# Side-chain edits at the interface of a thioredoxin minibinder

The target is thioredoxin from Peptostreptococcus, a member of a family of small proteins that reduce disulfide bonds.

Target sequence: MKLLVWNKENSIEDVIKKDKIVILEFGSEVCGACKSINYKLSNWIEEREGIVGYYIAVEDNMELAAELGIFSSPVVMVYVEEALTIREAGYFGLEQILKDILRYKNLLEDK

The binder is a helical miniprotein of 89 residues.

Starting sequence: SFFSFFFVAFLKKLLKKVKKEQRKNVKFALAAVKSGDIEDAKIVLRLLKAELKQAKSDGGDSSELIKLLKILIKFMEKFIKKLKKKEKK

The predicted pose of the binder on its target:
């Protein structure tokens, strides 16, 4: 799968329904940490199925960012079965987030 | 393992009683109990709490879902406590 750029064609509510696991990355062009996270997340998603990711540029989506209480970047939000299960902002370990997502993915595939 | 037997049996009975739309949450709990991995159990508890928060904020009638989620959360907390006691030996 590929990390997509969110372009307002679909509501956030519709985006969350696109798959069982949906990742939202909020970032900005002036944020160096955001670029590193975007690169790592993009590569990680491309190697996997059943995970959909969106990049959301805060500077282009100020109203949405305000609604979600996003006052800094980067922010990573993970929805599992439409429920917000992970939210990290500012300084966080991406590796732990990705490990947790794989754990959810494995549990979803066990029936 | 004998330890997991009663936890699995409870969830299997619950799975037969819930509506189709609600079975996913019971299945998450069942997968974690079957694995016996405390980290799986913790991450399922996190998901169930997130589902409960979402259900309480929804504008529709979610009373049956809320009741189920509270049962599953208490169940998972008990299971995690039992796993922690097993690890301390």
């Amino acid at each position: 799968m590929k990390l997509l750029v969110w372009n307002k064609e679909n509501s956030i509510e519709d985006v969350i329904k696109k798959d069982k696991i949906v990742i939202l990355e909020f970032g900005s062009e002036v944020c160096g940490a955001c670029k590193s996270i975007n690169y790592k997340l993009s590569n990680w998603i491309e190697e996997r199925e059943g995970i959909v990711g969106y990049y959301i540029a805060v500077e282009d989506n100020m109203e949405l960012a305000a609604e979600l209480g996003i006052f800094s970047s980067p922010v990573v939000m993970v929805y599992v079965e439409e429920a917000l299960t992970i939210r990290e902002a500012g300084y966080f370990g991406l590796e732990q987030i990705l490990k947790d997502i794989l754990r959810y993915k494995n549990l979803l595939e066990d029936k | 393992s004998f330890f997991s037997f009663f936890f699995v049996a409870f969830l299997k009975k619950l799975l037969k009683k819930v509506k189709k739309e609600q079975r996913k949450n019971v299945k998450f709990a069942l997968a974690a109990v079957k694995s016996g991995d405390i980290e799986d159990a913790k991450i399922v508890l996190r998901l169930l709490k997130a589902e409960l928060k979402q259900a309480k904020s929804d504008g529709g009638d979610s009373s049956e879902l809320i009741k189920l989620l509270k049962i599953l959360i208490k169940f998972m907390e008990k299971f995690i406590k039992k796993l922690k006691k097993k690890e301390k030996k």

The site on the target comprises helical residues (Asp100, Arg103, Tyr104, Leu107 and Leu108), strand residues (Val80 and Ala83 through Ile86) and loop residues (Glu81, Asp110 and Lys111). Throughout, residues numbered 80 or above belong to the target, and all others to the binder. All structures and binding outcomes described here come from computation, and none has been measured. Each mutant is made from, and compared with, the running best, initially the starting design.

## Isoleucine in place of Asp37, proline in place of Asp40

The binder's Asp37, in a loop, and Asp40, in helix 3, both form salt bridges with target Arg103, and Asp40 also lies against Arg103 and Leu107. In this model, the edits appear to leave the binder far worse at binding the target. No reliable pose emerges, plausibly because both negative charges are gone and proline can distort a helix.

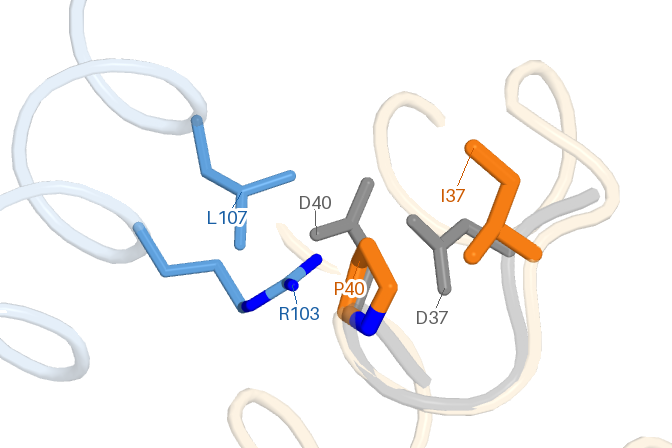
Isoleucine in place of Asp37 and proline in place of Asp40, overlaid on the earlier pose near target Arg103 and Leu107, with old side chains gray, new ones orange and target residues blue. Here and below, any dashes link polar atoms that lie close in one sampled model; the text goes by what most predictions agree on, which may be fewer bonds.

## Glutamine in place of Asp40, asparagine in place of Ala50

Asp40 pairs with target Arg103, while Ala50, further along helix 3, only grazes Ala83, Leu84 and Thr85. The two amides likely make this a much looser binder than the running best, according to the prediction. The complex is too uncertain to interpret, though lost charge or crowding beside the strand could contribute.

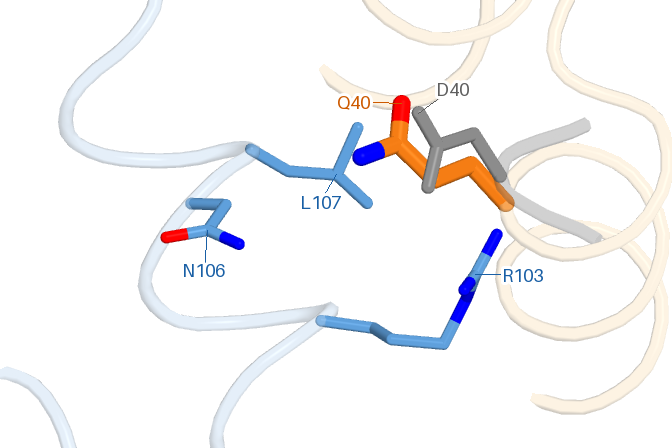
Glutamine in place of Asp40, with target Arg103, Asn106 and Leu107.

## Lysine in place of Phe28, valine in place of Ile43

Phe28, in helix 2, rests on target Glu81, Leu107 and Leu108. Ile43, in helix 3, sits against Asp100, Arg103 and Tyr104, with a backbone hydrogen bond to Tyr104. The mutant's predicted affinity is far lower than that of the running best. It has no dependable placement, perhaps because a charge now faces two leucines while valine offers less nonpolar surface.

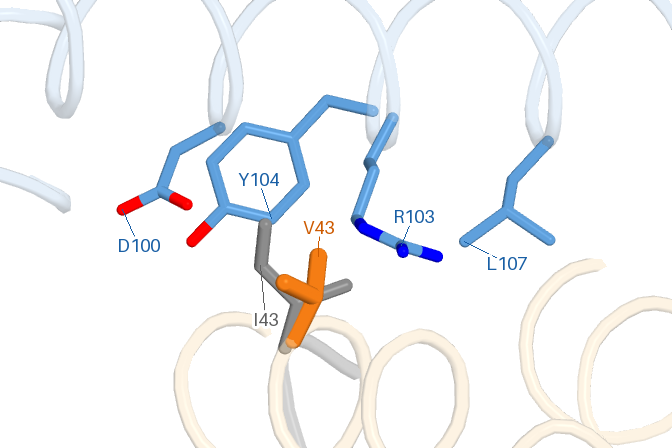
Valine in place of Ile43, with target Asp100, Arg103, Tyr104 and Leu107.

## Isoleucine in place of Ala31, histidine in place of Glu39

Ala31, in helix 2, lightly brushes target Leu107 and Asp110, and Glu39, in helix 3, leans on Arg103. With these edits in place, the target is predicted to be engaged far worse than by the running best. No convincing complex forms. Isoleucine may be too bulky here, and histidine removes a negative charge beside the arginine.

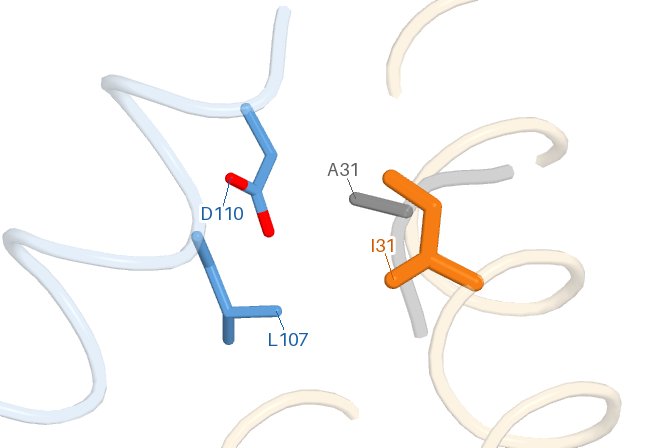
Isoleucine in place of Ala31, with target Leu107 and Asp110.

## Valine in place of Ile43, glutamine in place of Arg46

Ile43 contacts target Asp100, Arg103 and Tyr104, and Arg46, a turn away, forms a salt bridge with Asp100. The expectation is that these edits leave binding about unchanged, so the starting design remains the running best.

Val43 keeps the isoleucine's contacts. Gln46 exchanges the salt bridge for packing against Thr85 and a hydrogen bond to its backbone, while Asp40 stops packing against Arg103. The tolerance of valine here suggests that Lys28 is the main liability in the earlier valine mutant.

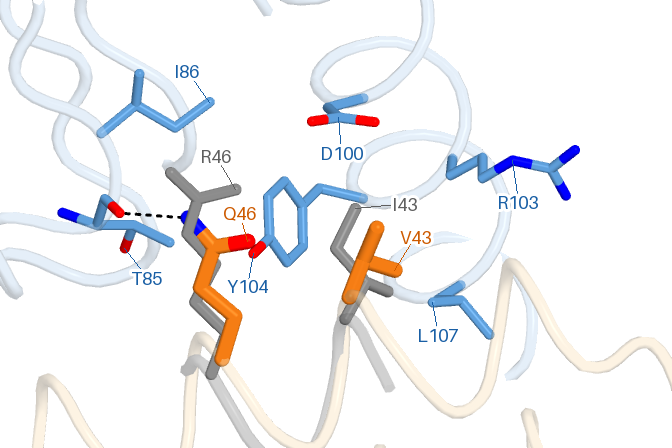
Valine in place of Ile43 and glutamine in place of Arg46, with target Thr85, Asp100, Arg103 and Tyr104.

## Leucine in place of both Phe28 and Ile43

Phe28 covers target Glu81, Leu107 and Leu108, and Ile43 meets Asp100, Arg103 and Tyr104. In this model, the two leucines appear to leave the binder far better at binding the target, and both are carried forward.

Leu28 rests on Leu107, and Leu43 retains the isoleucine's partners. Elsewhere, Arg46 leaves Asp100 for Ile86, Glu51 leaves Ala83 and approaches the like-charged Glu81, and Asp40 loses its packing against Arg103. These contacts do not explain the gain, although one or both leucines may simply fit the surface better.

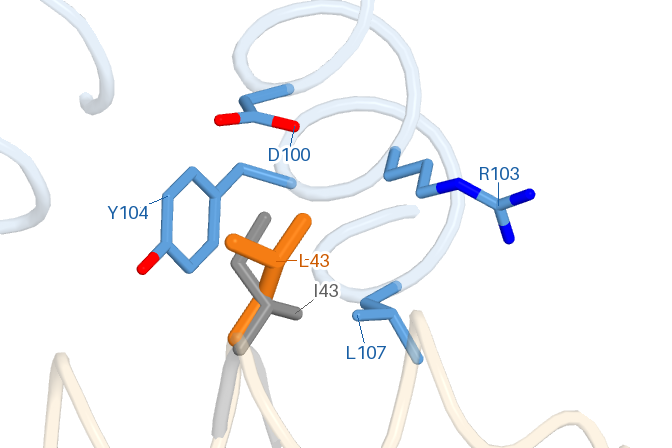
Leucine in place of Ile43, with target Asp100, Arg103, Tyr104 and Leu107.

## Valine in place of Ala31, histidine in place of Ala32

Both alanines lie in helix 2 and make only glancing contact with target Leu107. Enlarging them likely makes the binder much looser than the running best, as modelled. No trustworthy pose results. As with isoleucine at position 31, added bulk may hold the helix away from the target.

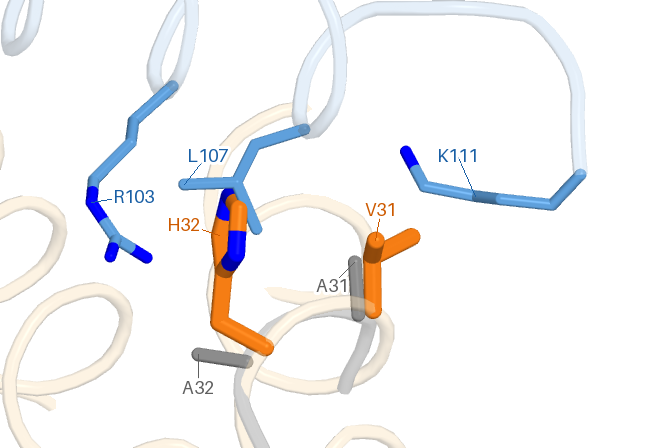
Valine in place of Ala31 and histidine in place of Ala32, overlaid on the earlier pose near target Arg103, Leu107 and Lys111.

## Tyrosine in place of Ala32, isoleucine in place of Glu39

Ala32 just reaches target Leu107, and Glu39 lies against Arg103. Computed affinity for the target is far lower than for the running best. The new contacts cannot be assigned, but the ring may lack room, or the arginine may need its acidic neighbour.

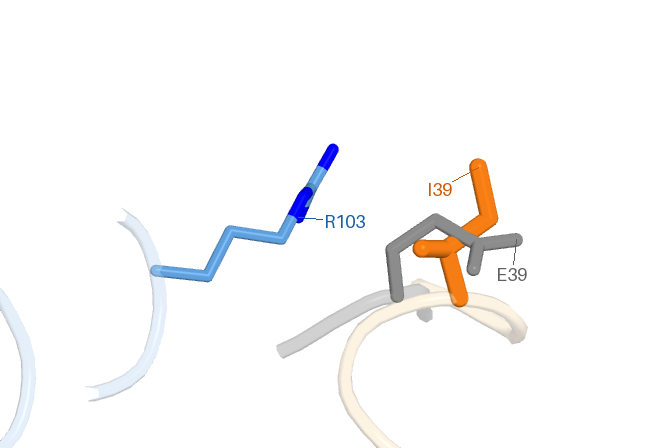
Isoleucine in place of Glu39, with target Arg103.

## Glutamine in place of Lys27, arginine in place of Glu39

Lys27, in helix 2, touches target Lys111, while Glu39 flanks Arg103. With these edits in place, modelled engagement of the target is far worse than for the running best. Both new residues keep those partners, but Arg39 sets a positive charge beside Arg103, and binder Leu47 loses contact with Tyr104. Repulsion is a plausible cause, though the edits are not separated.

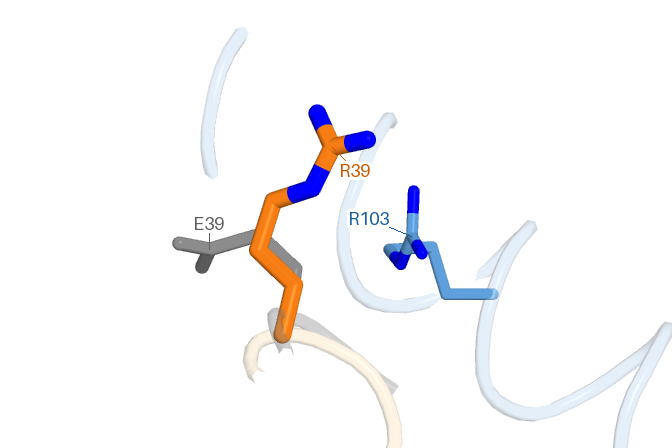
Arginine in place of Glu39, with target Arg103.

## Histidine in place of Asn25, tyrosine in place of Leu47

Asn25, in helix 2, has no persistent target contact, whereas Leu47, in helix 3, meets Val80, Thr85 and Tyr104. These edits are expected to strengthen binding, and the mutant becomes the running best.

Tyr47 lies against Val80, Glu81 and Tyr104, and Glu51 returns to Ala83, away from Glu81. The aromatic ring may suit this partly polar patch, and relief of repulsion may help. His25 makes no lasting contact, but an indirect contribution remains possible.

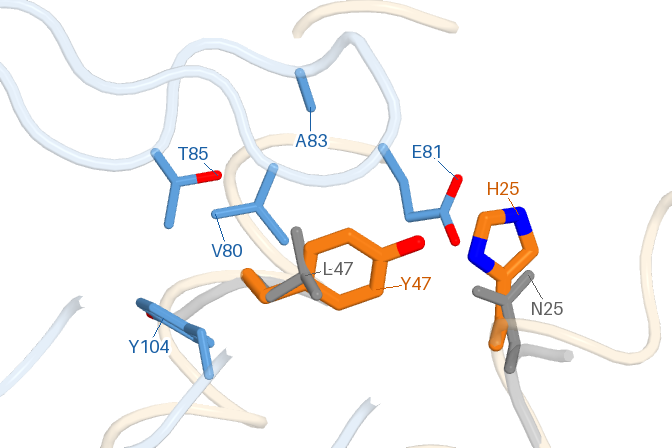
Tyrosine in place of Leu47 and histidine in place of Asn25, with target Val80, Glu81, Ala83, Thr85 and Tyr104.

## Alanine in place of Leu43, valine in place of Ala50

Leu43 nestles against target Asp100, Arg103 and Tyr104, and Ala50 now rests on Thr85. In this model, the edits appear to leave the binder much worse at binding.

The pose shifts, with Ala43 losing Asp100 and Val50 touching both Leu84 and Thr85. Binder Lys24 loses its salt bridge with Glu81, and Arg46 abandons Thr85 and Ile86 to pair with Asp100. New contacts from Tyr47 to Thr85 and from Glu51 to the Leu84 backbone evidently do not compensate. Redistributing bulk along helix 3 may tilt it out of position.

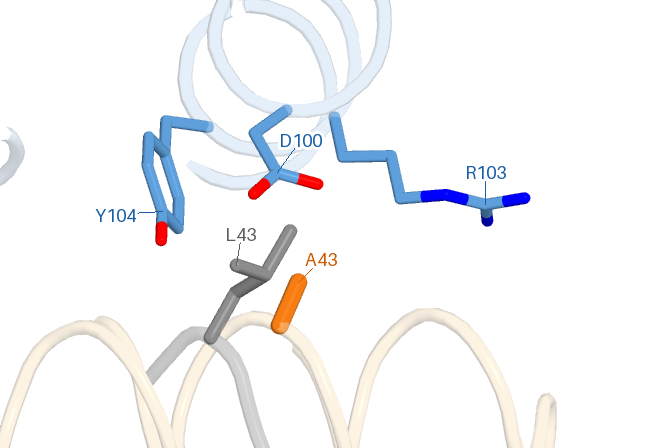
Alanine in place of Leu43, with target Asp100, Arg103 and Tyr104.

## Tryptophan in place of Leu43, phenylalanine in place of Tyr47

Leu43 and Tyr47 both contact target Tyr104, with the tyrosine also reaching Val80 and Glu81. By prediction, the edits likely make the binder far looser than the running best. Its placement is unresolved. Tryptophan may overfill the leucine's space, although loss of the tyrosine hydroxyl could also matter.

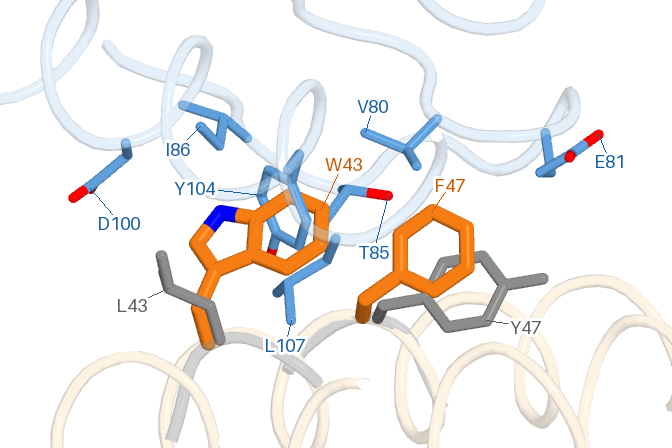
Tryptophan in place of Leu43 and phenylalanine in place of Tyr47, overlaid on the earlier pose near target Val80, Glu81, Asp100 and Tyr104.

## Alanine in place of Asp40, lysine in place of Leu43

Asp40 pairs with target Arg103 and touches Leu107, while Leu43 adjoins Asp100, Arg103 and Tyr104. This mutant's predicted affinity is much lower than that of the running best. The binder adopts a different pose in which neither new residue holds a target contact. Removing an acid and adding a base near Arg103 probably disfavours the original arrangement.

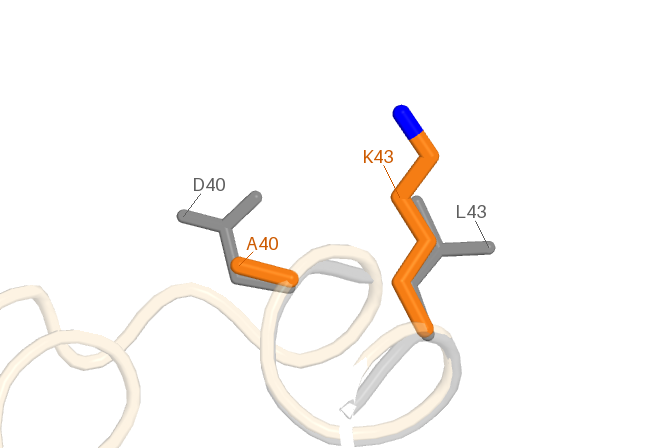
Alanine in place of Asp40 and lysine in place of Leu43, with the old binder overlaid on the new pose and no target residue near enough to draw.

## Proline in place of Phe6, glutamine in place of Arg46

Phe6, in helix 1, makes no regular target contact. Arg46 hydrogen-bonds to the backbone of target Thr85 and lies against Ile86. With these edits in place, the target is predicted to be engaged better than by the running best, and both are carried forward.

Gln46 keeps the hydrogen bond but loses Ile86, and Pro6 gains no contact, so the contacts leave the improvement unexplained. Removing a positive charge or altering helix 1 could be responsible.

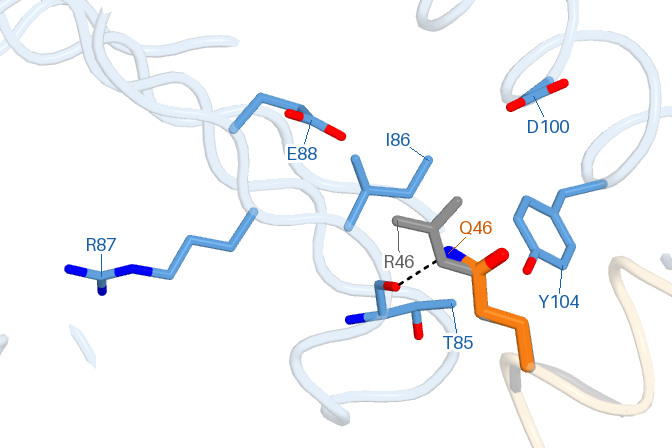
Glutamine in place of Arg46, with target Thr85, Ile86, Arg87, Glu88, Asp100 and Tyr104.

## Alanine in place of Glu39, phenylalanine in place of Leu43

Both original residues touch target Arg103, and Leu43 also meets Asp100 and Tyr104. The expectation is that the edits greatly weaken binding. Phe43 keeps the leucine's contacts, but Ala39 scarcely reaches Arg103. Ala31 also parts from Leu107 and Asp110, and Ala50 from Thr85, which suggests that the larger ring may prop the interface open.

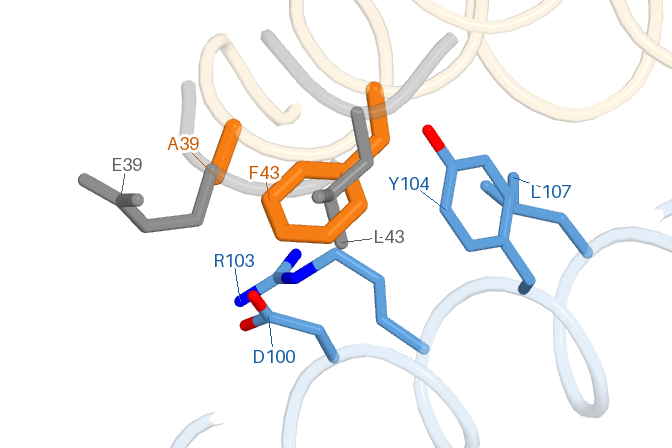
Alanine in place of Glu39 and phenylalanine in place of Leu43, with target Asp100, Arg103, Tyr104 and Leu107.

## Leucine in place of Asp40, tyrosine in place of Leu43

Asp40 supplies a salt bridge to target Arg103, which Leu43 contacts along with Asp100 and Tyr104. In this model, the edits appear to leave the binder far worse at binding. No credible pose is found, perhaps because the arginine loses a polar partner while another large ring crowds position 43.

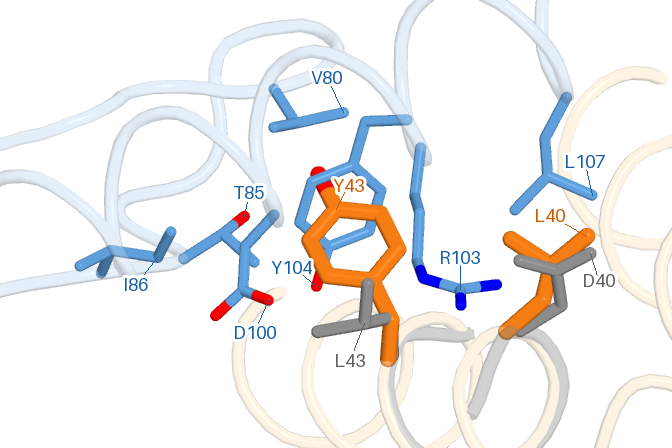
Leucine in place of Asp40 and tyrosine in place of Leu43, overlaid on the earlier pose near target Asp100, Arg103, Tyr104 and Leu107.

## Arginine in place of Lys34, alanine in place of Ser57

Lys34, in helix 2, skims target Asp110 and Lys111, and Ser57, in helix 3, has no consistent contact. As modelled, the edits likely make the binder neither tighter nor looser, and they are not kept. Arg34 gains a salt bridge with Asp110, which may be worth little at the interface edge, where water competes for both charges.

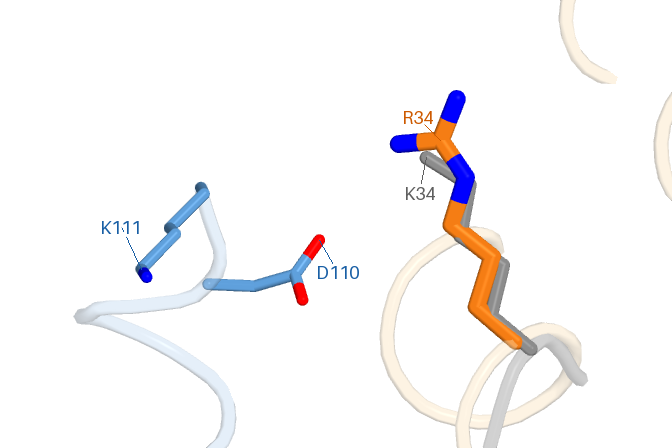
Arginine in place of Lys34, with target Asp110 and Lys111.

## Serine in place of Ala31, asparagine in place of Asp40

Ala31 sits against target Leu107 and Asp110, while Asp40 pairs with Arg103 and touches Leu107. Predicted affinity is similar to that of the running best, which is retained.

Ser31 preserves the packing and adds hydrogen bonds to Asp110 and the Leu107 backbone. Asn40 still touches Leu107 and replaces the salt bridge with a hydrogen bond. Both edits roughly conserve size, which may explain the tolerance, although a gain at one position could mask a loss at the other.

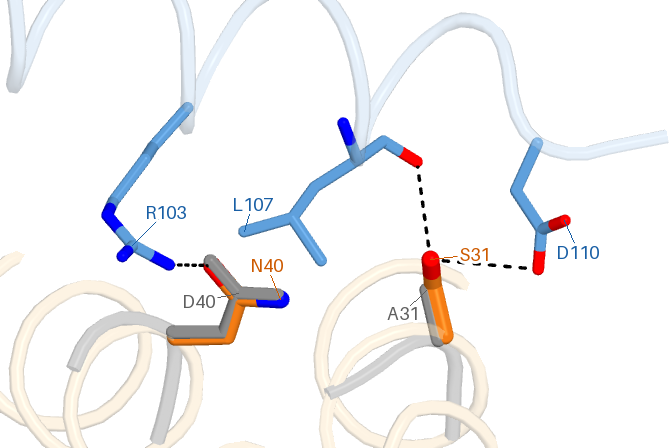
Serine in place of Ala31 and asparagine in place of Asp40, with target Arg103, Leu107 and Asp110.

## The final design and the preferences of the site

The overall best design carries proline in place of Phe6, histidine in place of Asn25, leucine in place of both Phe28 and Ile43, glutamine in place of Arg46 and tyrosine in place of Leu47. It is predicted to bind far better than the starting design, with a confidently modelled interface.

Final sequence: SFFSFPFVAFLKKLLKKVKKEQRKHVKLALAAVKSGDIEDAKLVLQYLKAELKQAKSDGGDSSELIKLLKILIKFMEKFIKKLKKKEKK

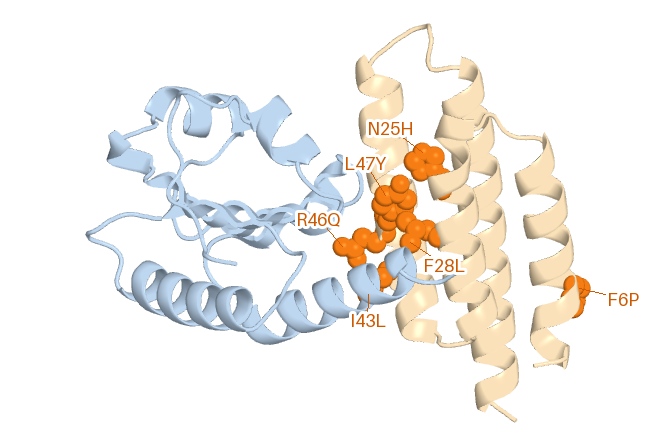
The final complex, with the target pale blue, the binder pale orange and side chains that differ from the start as orange spheres.

The predictions favour a closely fitted nonpolar centre, with binder Leu28 on target Leu107 and Leu108, Leu43 against Asp100, Arg103 and Tyr104, and Tyr47 across Val80, Glu81 and Tyr104. Around target Arg103 they favour the acidic group of Asp37, Glu39 and Asp40, although asparagine is tolerated at position 40 alongside Ser31. Small residues at positions 31, 32 and 50 appear to allow close approach, while Gln46 hydrogen-bonds to the Thr85 backbone and Lys24 pairs with Glu81.

Because the edits come in pairs, preferences at single positions remain inferences. Within that limit, the predictions favour avoiding alanine, lysine or aromatic rings at position 43, lysine at 28, extra bulk at the small positions, and replacement of Glu39. They point to medium-sized aliphatic side chains at 28 and 43, tyrosine at 47 and a short polar partner for Arg103 at 40.